The target is an oxidoreductase from Nakamurella antarctica.

Target sequence: MGWFSRKKKIGSPSSSSDEREETAAYLDEWVNSRRGVEVYVEPRTSMTESTMMLVGHDGEFTRRPISSPDEAKQFARHHSIPIYDATVVGYPQRMRDYSRRQTLLAKRARSSD

Starting minibinder sequence: REVAWWETPDGAVYDLFLDDENKTLRVRVEHKGRSLTLPIDAKKFEDGRLHISFEELRAKAERALQ

In silico complex, binder last:
Amino acid sequence: MGWFSRKKKIGSPSSSSDEREETAAYLDEWVNSRRGVEVYVEPRTSMTESTMMLVGHDGEFTRRPISSPDEAKQFARHHSIPIYDATVVGYPQRMRDYSRRQTLLAKRARSSD
Amino acid sequence: REVAWWETPDGAVYDLFLDDENKTLRVRVEHKGRSLTLPIDAKKFEDGRLHISFEELRAKAERALQ
Repeated sequence: MGWFSRKKKIGSPSSSSDEREETAAYLDEWVNSRRGVEVYVEPRTSMTESTMMLVGHDGEFTRRPISSPDEAKQFARHHSIPIYDATVVGYPQRMRDYSRRQTLLAKRARSSD
Repeated sequence: REVAWWETPDGAVYDLFLDDENKTLRVRVEHKGRSLTLPIDAKKFEDGRLHISFEELRAKAERALQ
């Protein structure tokens, strides 16, 4: 019931519950608009927060801090998509390939003006 | 601890567990209300990290259940 109707505005979110709902809606749409999405999790360390990475079939990705790996697990099961511990299995090759393609395209765009 | 989870098109759900202390890997599959757990060779474990591609990991788990 409250997943939409927020206007997209440049400005500060009004509250943490509104910010959380906007973030959840964004991630739901990100998964639903793409194919082959998988979840990669980095657990919290002394230097970093727990992080959830969503990676699509073409390697495009989005990252979000999470309070615990269980949050990412629940998200993955809700969407029926795979989940992996990135500190164990690493990030997928398609993500590295995507980043490489974007770097090359940006370099060519600058060179070819 | 759980380190991977995936589902096949025919509805089998795979869950991969790593025992960091003993460096052992186990897969659990649930399909049509039945469950089976099998060990997987983790010989590529190095530097606290399992060096196995996603395709190899999946193939090992699914082959163990033939």

All structures and outcomes here are computed predictions, and none comes from a laboratory measurement.

Trial 1 makes R1H, E2D and L50W in the starting binder, the first parent. Binder R1 forms a salt bridge with target D85, E2 pairs with target K73 and R77, and L50 holds target V88 through packing and a backbone hydrogen bond. The combination is predicted to be unfavorable for binding. The variant has no reliable pose, so its contacts are unknown. Shorter side chains may fail to reach their charged partners, and tryptophan may crowd the loop.

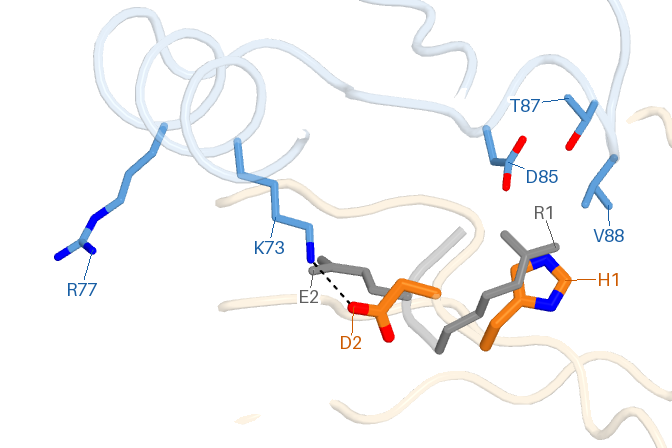
Binder E2D and R1H near target K73, R77 and D85, with old side chains in gray, new ones in orange and target residues in blue. Only one of the repeated predictions is pictured each time, with dashes for its possible hydrogen bonds; the text goes by what most predictions agree on, which may be fewer bonds.

Trial 2 makes E2Y, W5M and W6R in the binder's first strand. E2 pairs with target K73 and R77, W5 lies across target R77 and S80 to I83, and W6 rests on target P82. Basically, these substitutions push predicted binding downward. No dependable pose emerges, but losing the broad indole rings along with an acidic group plausibly costs both packing and charge pairing.

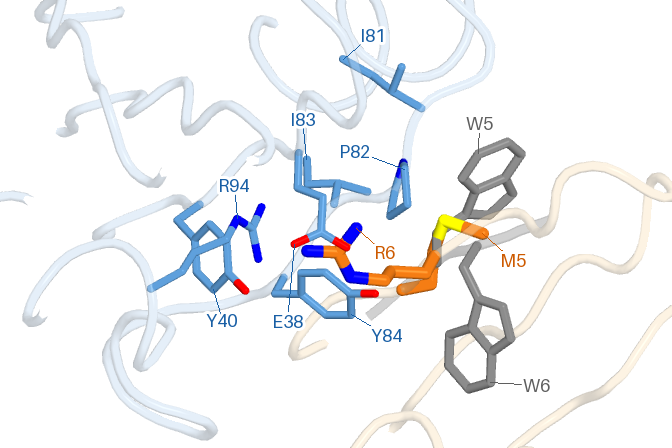
Binder W5M and W6R, laid onto the parent's pose, near target I81, P82, I83 and Y84.

Trial 3 makes V3T, A4H and L18R. Binder V3 and L18 touch target V88, the V3 backbone bonds to target D85, and A4 sits against target Y84. If the binder undergoes these changes, its complex with the target is expected to form less readily. The new arrangement is uncertain, though polar groups seem poorly matched to this largely nonpolar patch.

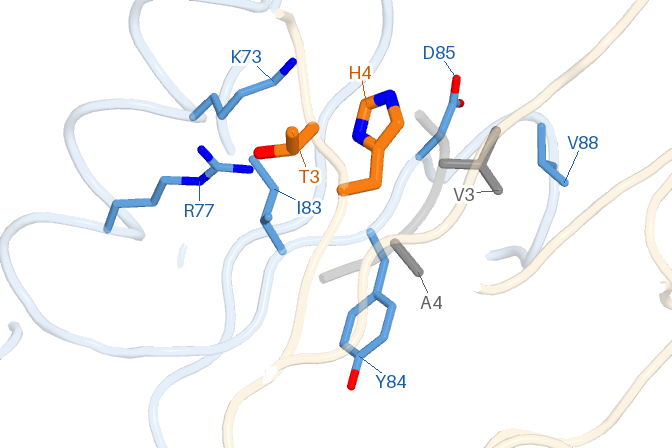
Binder A4H and V3T, placed on the parent's pose, beside target Y84, D85 and V88.

Trial 4 makes E2D, D15N and L50S. Binder E2 and D15 both pair with target R77, while L50 contacts target V88. With these substitutions, the predicted affinity falls. The variant cannot be placed reliably. Asparagine removes a charge facing the target's arginine and serine offers little nonpolar surface, so either could contribute.

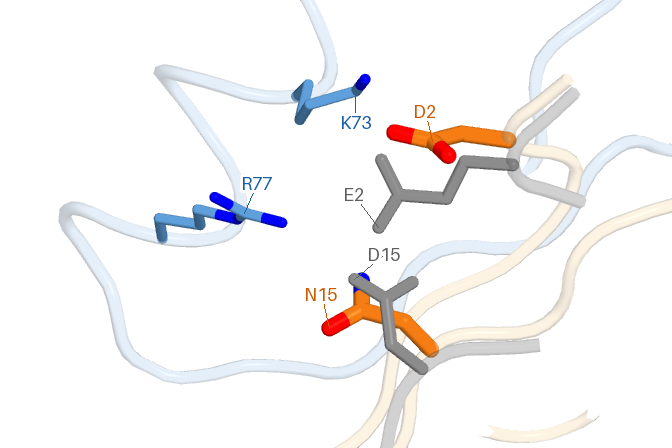
Binder E2D and D15N, overlaid on the parent's pose, with target K73 and R77.

Trial 5 makes E2R, V3T and A4I. Binder E2 faces target K73 and R77, V3 meets target D85 and V88, and A4 touches target Y84. This set is computed to be unfavorable for binding. The new contacts are unresolved, but arginine would bring positive charge toward an already positive helix, and isoleucine may need more room than alanine leaves.

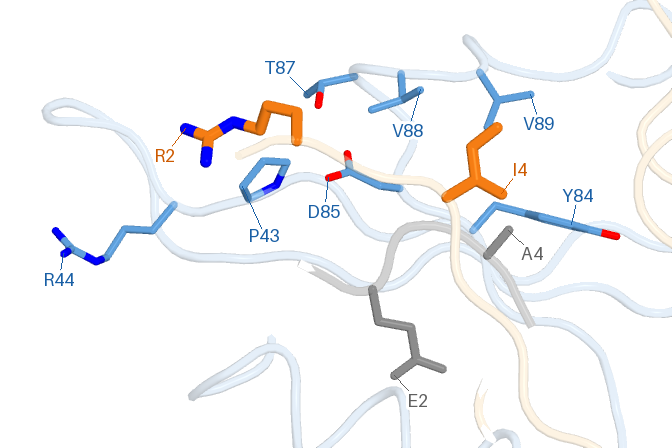
Binder A4I and E2R, shown with target P43, R44, Y84 and D85.

Trial 6 makes R1T, W5E and L18Q. Binder R1 pairs with target D85, L18 touches target V88, and W5 covers the stretch around target I83, to which its backbone bonds. Basically, the changes push modelled binding downward. Without a trustworthy pose, a reasonable guess is that glutamate and glutamine cannot replace the nonpolar surface of tryptophan and leucine.

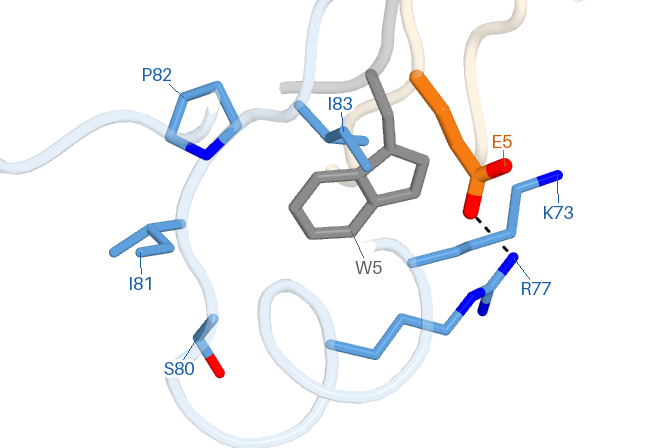
Binder W5E, shown with target K73, R77 and S80 to I83.

Trial 7 makes E2S, G48I and R49M. Binder E2 pairs with target K73 and R77, while in the loop G48 grazes target T87 and R49 leans on target V88. If the binder takes these substitutions, the complex is predicted to form less readily. Its geometry is uncertain. Serine gives up the charge pairing, and isoleucine may resist a loop shape that glycine adopts easily.

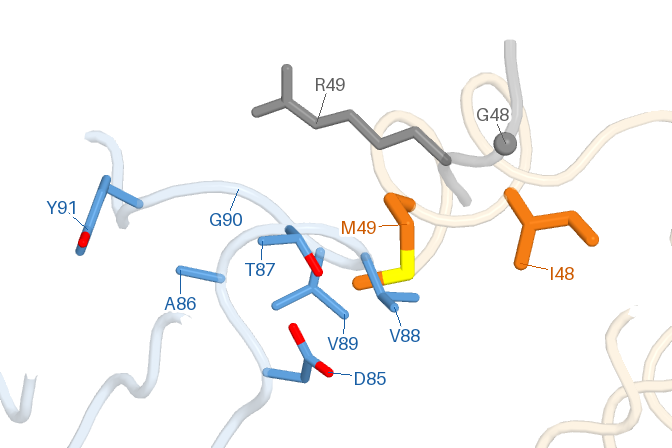
Binder R49M and G48I, laid onto the parent's pose, near target T87, V88 and V89.

Trial 8 makes R1K, A4K and F54L. Binder R1 pairs with target D85, and both A4 on the strand and F54 on the helix contact target Y84. With these changes, the computed affinity falls. No clear pose results. A long, charged lysine at position 4 may fit badly where only a methyl group met the tyrosine, although its effect is not isolated.

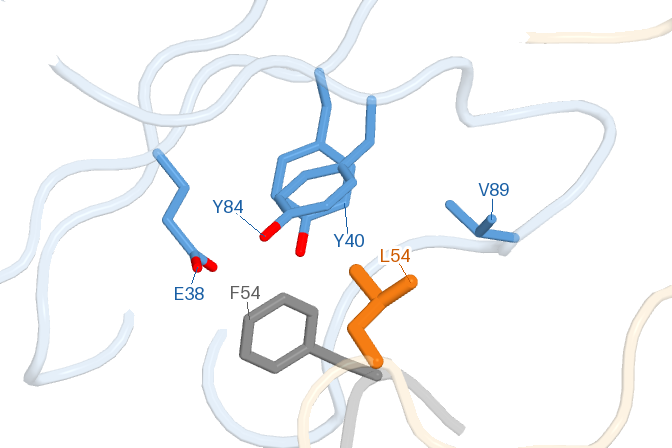
Binder F54L, shown with target E38, Y40, Y84 and V89.

Trial 9 makes R1K, V3S and F54Q. Binder R1 and V3 meet target D85, V3 also touches target V88, and F54 lies against target Y84. The trio is predicted to be unfavorable for binding. Its contacts cannot be assigned, but serine is less hydrophobic and less suited to a strand than valine, which could loosen the backbone pairing.

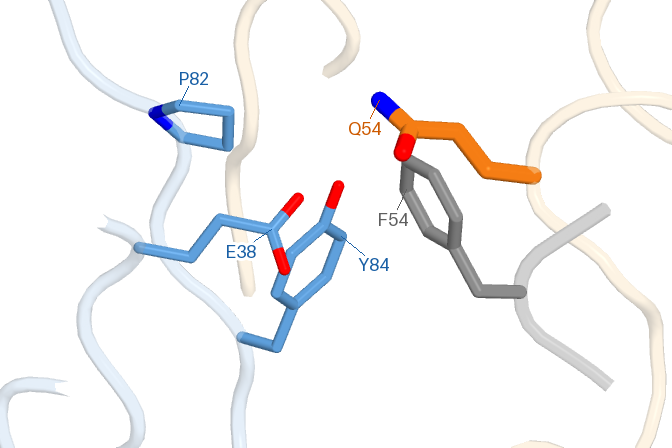
Binder F54Q, placed on the parent's pose, near target E38, P82 and Y84.

Trial 10 makes E2N, L50A and L57T. Binder E2 pairs with target K73 and R77, L50 sits on target V88, and L57 just reaches target V89. Basically, this combination pushes expected binding downward. The pose is undetermined, and the likely costs are a missing negative charge and thinner cover over the target's valines.

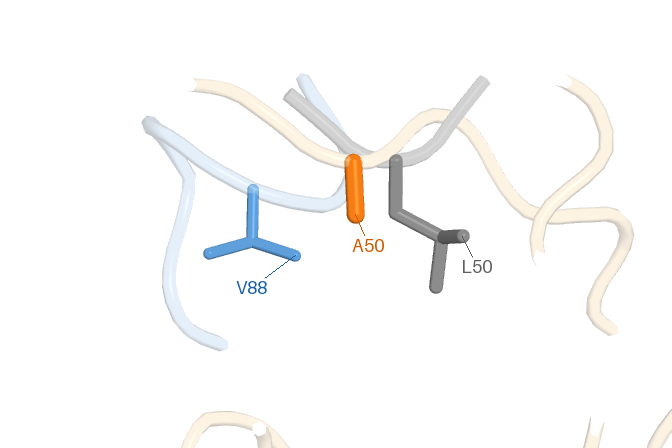
Binder L50A, overlaid on the parent's pose, beside target V88.

Trial 11 makes R1K, V3L and L57A. Binder R1 pairs with target D85, V3 contacts target D85 and V88, and L57 brushes target V89. If the binder undergoes these changes, the modelled complex forms less readily. There is no reliable pose to explain why. Even conservative substitutions alter shape, and leucine lacks the branch near the backbone that suits valine to strands.

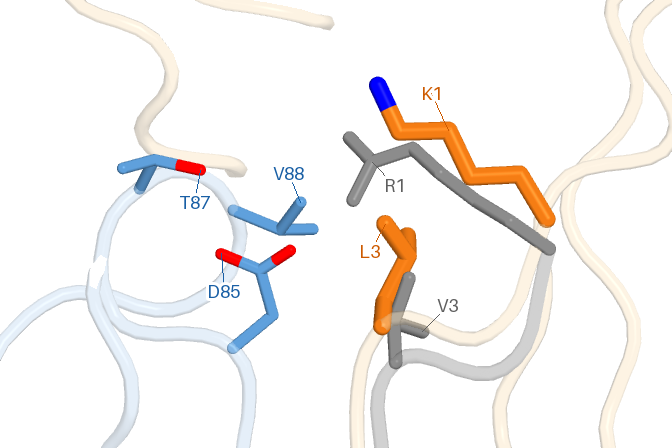
Binder V3L and R1K, laid onto the parent's pose, near target D85, T87 and V88.

Trial 12 makes R1L, E2K and L18F. Binder R1 pairs with target D85, E2 with target K73 and R77, and L18 touches target V88. With this set, the predicted affinity falls. The placement is again uncertain. Lysine at position 2, like arginine in trial 5, may be repelled by the target's basic helix.

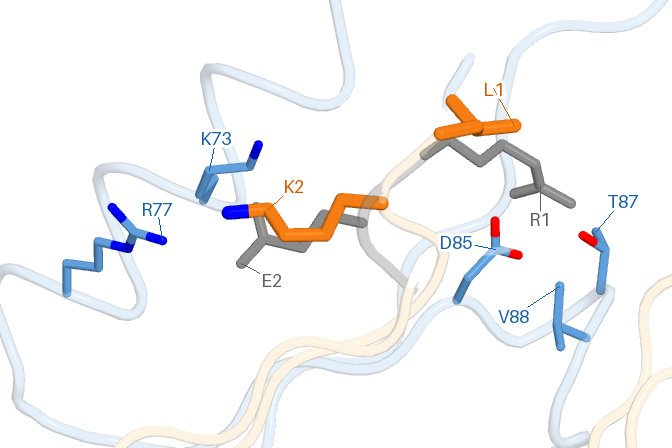
Binder E2K and R1L, placed on the parent's pose, near target K73, R77 and D85.

Trial 13 makes V3I, E46R and I52R. Binder V3 contacts target D85 and V88, E46 has no lasting target contact, and I52 lightly touches target V89. Together they are computed to be unfavorable for binding. No dependable contacts are available. Replacing a hydrophobic loop residue with arginine might disturb the binder's own packing.

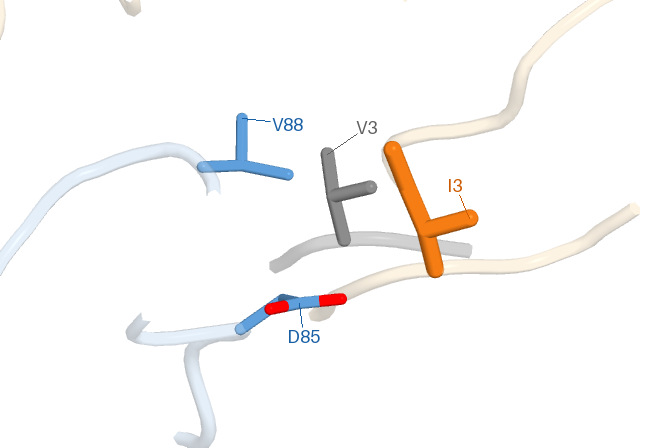
Binder V3I, overlaid on the parent's pose, beside target D85 and V88.

Trial 14 makes R1Q, V3I and A59E. Binder R1 pairs with target D85, V3 contacts target D85 and V88, and A59, on the helix, makes no consistent contact. Basically, these changes push predicted binding downward. The variant has no settled pose, so contacts cannot show which substitution is responsible.

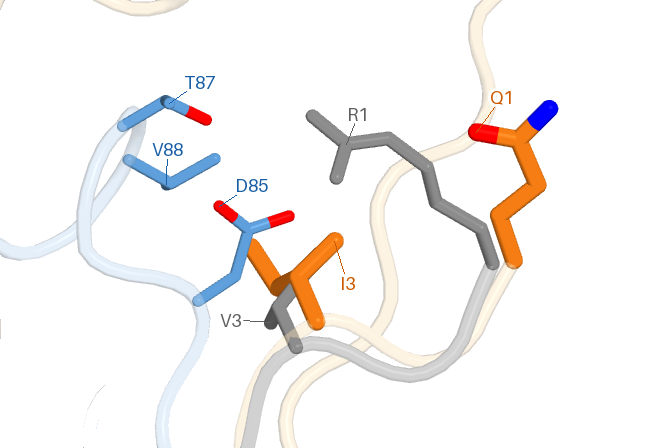
Binder V3I and R1Q, shown with target D85, T87 and V88.

Trial 15 makes R1D, E2D and L18A. Binder R1 pairs with target D85, E2 with target K73 and R77, and L18 rests on target V88. If the binder takes these substitutions, the complex is expected to form less readily. The pose is unclear, but aspartate at position 1 may repel target D85, while the other changes shorten side chains that reached the target.

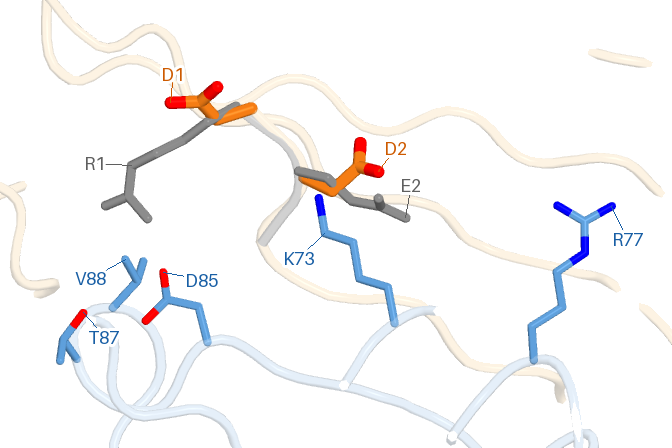
Binder E2D and R1D, shown with target K73, R77 and D85.

Trial 16 makes R1Q, V3I and D47G, still on the starting design. Binder R1 pairs with target D85, V3 contacts target D85 and V88, and the loop residue D47 has no lasting contact. With these substitutions, the predicted affinity rises greatly, and the variant becomes the parent.

The pose shifts. Binder I3 keeps the backbone hydrogen bond to target D85 and packs against target V88 and V89, while Q1 gives up the salt bridge and only grazes V88. Binder W5 gains contact with target K73, and W6 touches target I81 and hydrogen-bonds to the backbone of target S80. Binder L50 loses its hold on target V88. Isoleucine's extra carbon may help cover the valines, yet trial 14 also contains R1Q and V3I. The difference therefore lies in adding D47G, omitting A59E, or both. Binder G47 has no steady target contact, so any benefit is probably indirect, perhaps through loop flexibility or the removal of negative charge.

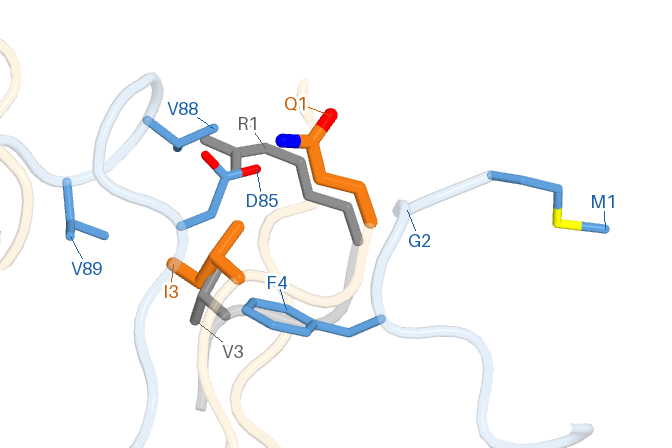
Binder V3I and R1Q, with the old binder laid onto the new pose, near target F4, D85, V88 and V89.

Trial 17 makes I3W, P9A and L50A in this new parent. Binder I3 bonds to target D85 and covers target V88 and V89, P9 touches target S80, and L50 now lies against target Y84 and V89. The set is predicted to be strongly unfavorable for binding, and the parent stays. No reliable pose remains. Tryptophan may be too bulky for position 3, while the alanines remove packing surface and proline's rigidity.

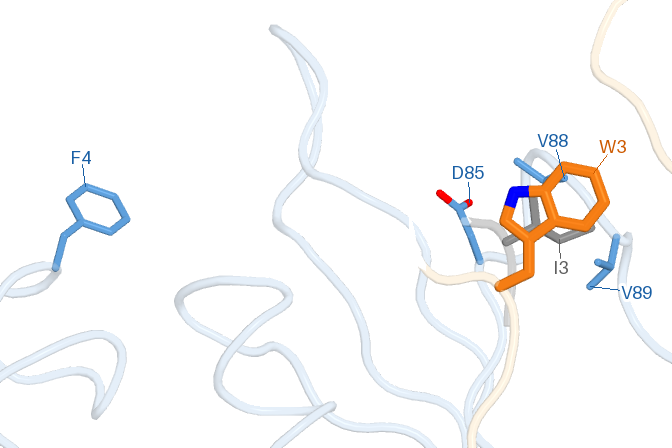
Binder I3W, shown with target F4, D85, V88 and V89.

Trial 18 makes K43A, F54S and L65A. Binder F54 rests against target P82 and Y84, whereas K43 and L65 have no consistent target contact. Basically, these substitutions push predicted binding upward, and all are carried into the next parent.

Binder S54 still touches target Y84 and adds a hydrogen bond to target Y40. The pose shifts again: binder R49 and L50 return to target V88, restoring the L50 backbone bond, while W5 and W6 lose the contacts gained in trial 16. A small hydroxyl side chain plausibly suits a site lined with tyrosines, whose own hydroxyls can form hydrogen bonds. The alanine substitutions arrive with it, however, so serine cannot take sole credit.

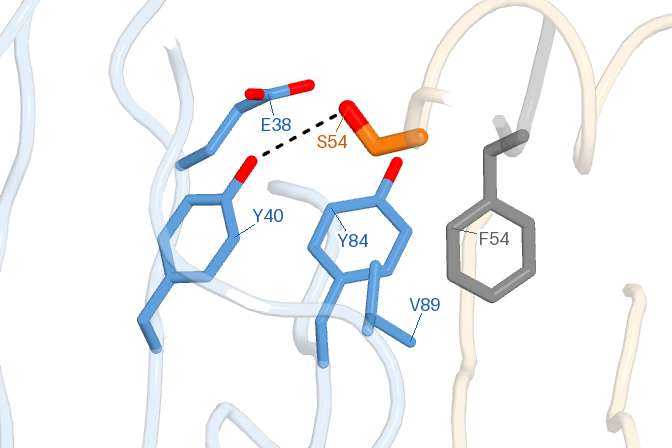
Binder F54S, with the old binder laid onto the new pose, near target E38, Y40, Y84 and V89.

Trial 19 makes E7L, G48I and S54V. Binder E7 hydrogen-bonds to target S80, G48 skims target T87 and V88, and S54 bonds to target Y40 while touching Y84. If the binder undergoes these changes, its complex with the target is predicted to form far less readily, so the parent is kept. The new contacts are unknown, but leucine and valine cannot make side-chain hydrogen bonds, which may explain the loss. As in trial 7, G48I may also strain the loop.

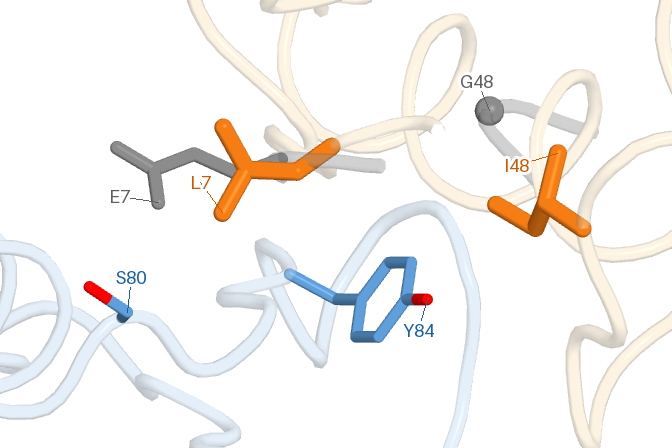
Binder E7L and G48I, laid onto the parent's pose, with target S80 and Y84.

The best design overall is the one from trial 18. It carries R1Q, V3I, K43A, D47G, F54S and L65A, and is predicted to bind far better than the starting binder.

Final sequence: QEIAWWETPDGAVYDLFLDDENKTLRVRVEHKGRSLTLPIDAAKFEGGRLHISSEELRAKAERAAQ

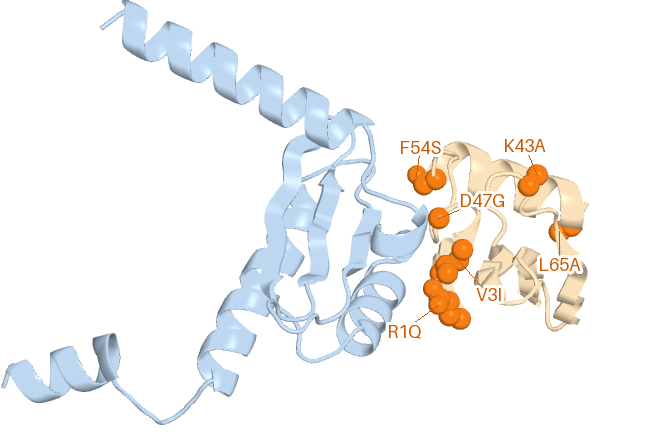
The whole final complex, with the target in pale blue, the binder in pale orange and side chains that differ from the start as orange spheres.

The predictions favor a binder whose first strand pairs with the target's strand, through backbone hydrogen bonds from binder I3 to target D85 and from binder W5 to target I83. Along that strand they favor a medium-sized, branched hydrophobic residue at position 3 against target V88, a small one at position 4 against target Y84, and broad aromatic rings at positions 5 and 6 over target R77, I83 and P82. Glutamates flank this stretch, with binder E2 pairing with target K73 and E7 bonding to target S80. A salt bridge from position 1 appears dispensable.

Beyond the strand, the favored loop has glycines at positions 47 and 48 and sets binder R49 and L50 against target V88, with L50 also bonding through its backbone. The helix supplies polar partners: binder S54 hydrogen-bonds to target Y40, and R58 pairs with target E38 and bonds to target Y84.

The predictions argue against shortening, neutralizing or reversing the charged side chain at binder position 2, adding great bulk at position 3, enlarging position 4, replacing the interface tryptophans, trimming L50, or making positions 7 and 54 nonpolar in the final design. Each of these cautions comes from substitutions made in groups, so it is a guide to the chemistry and does not establish the effect of any single residue.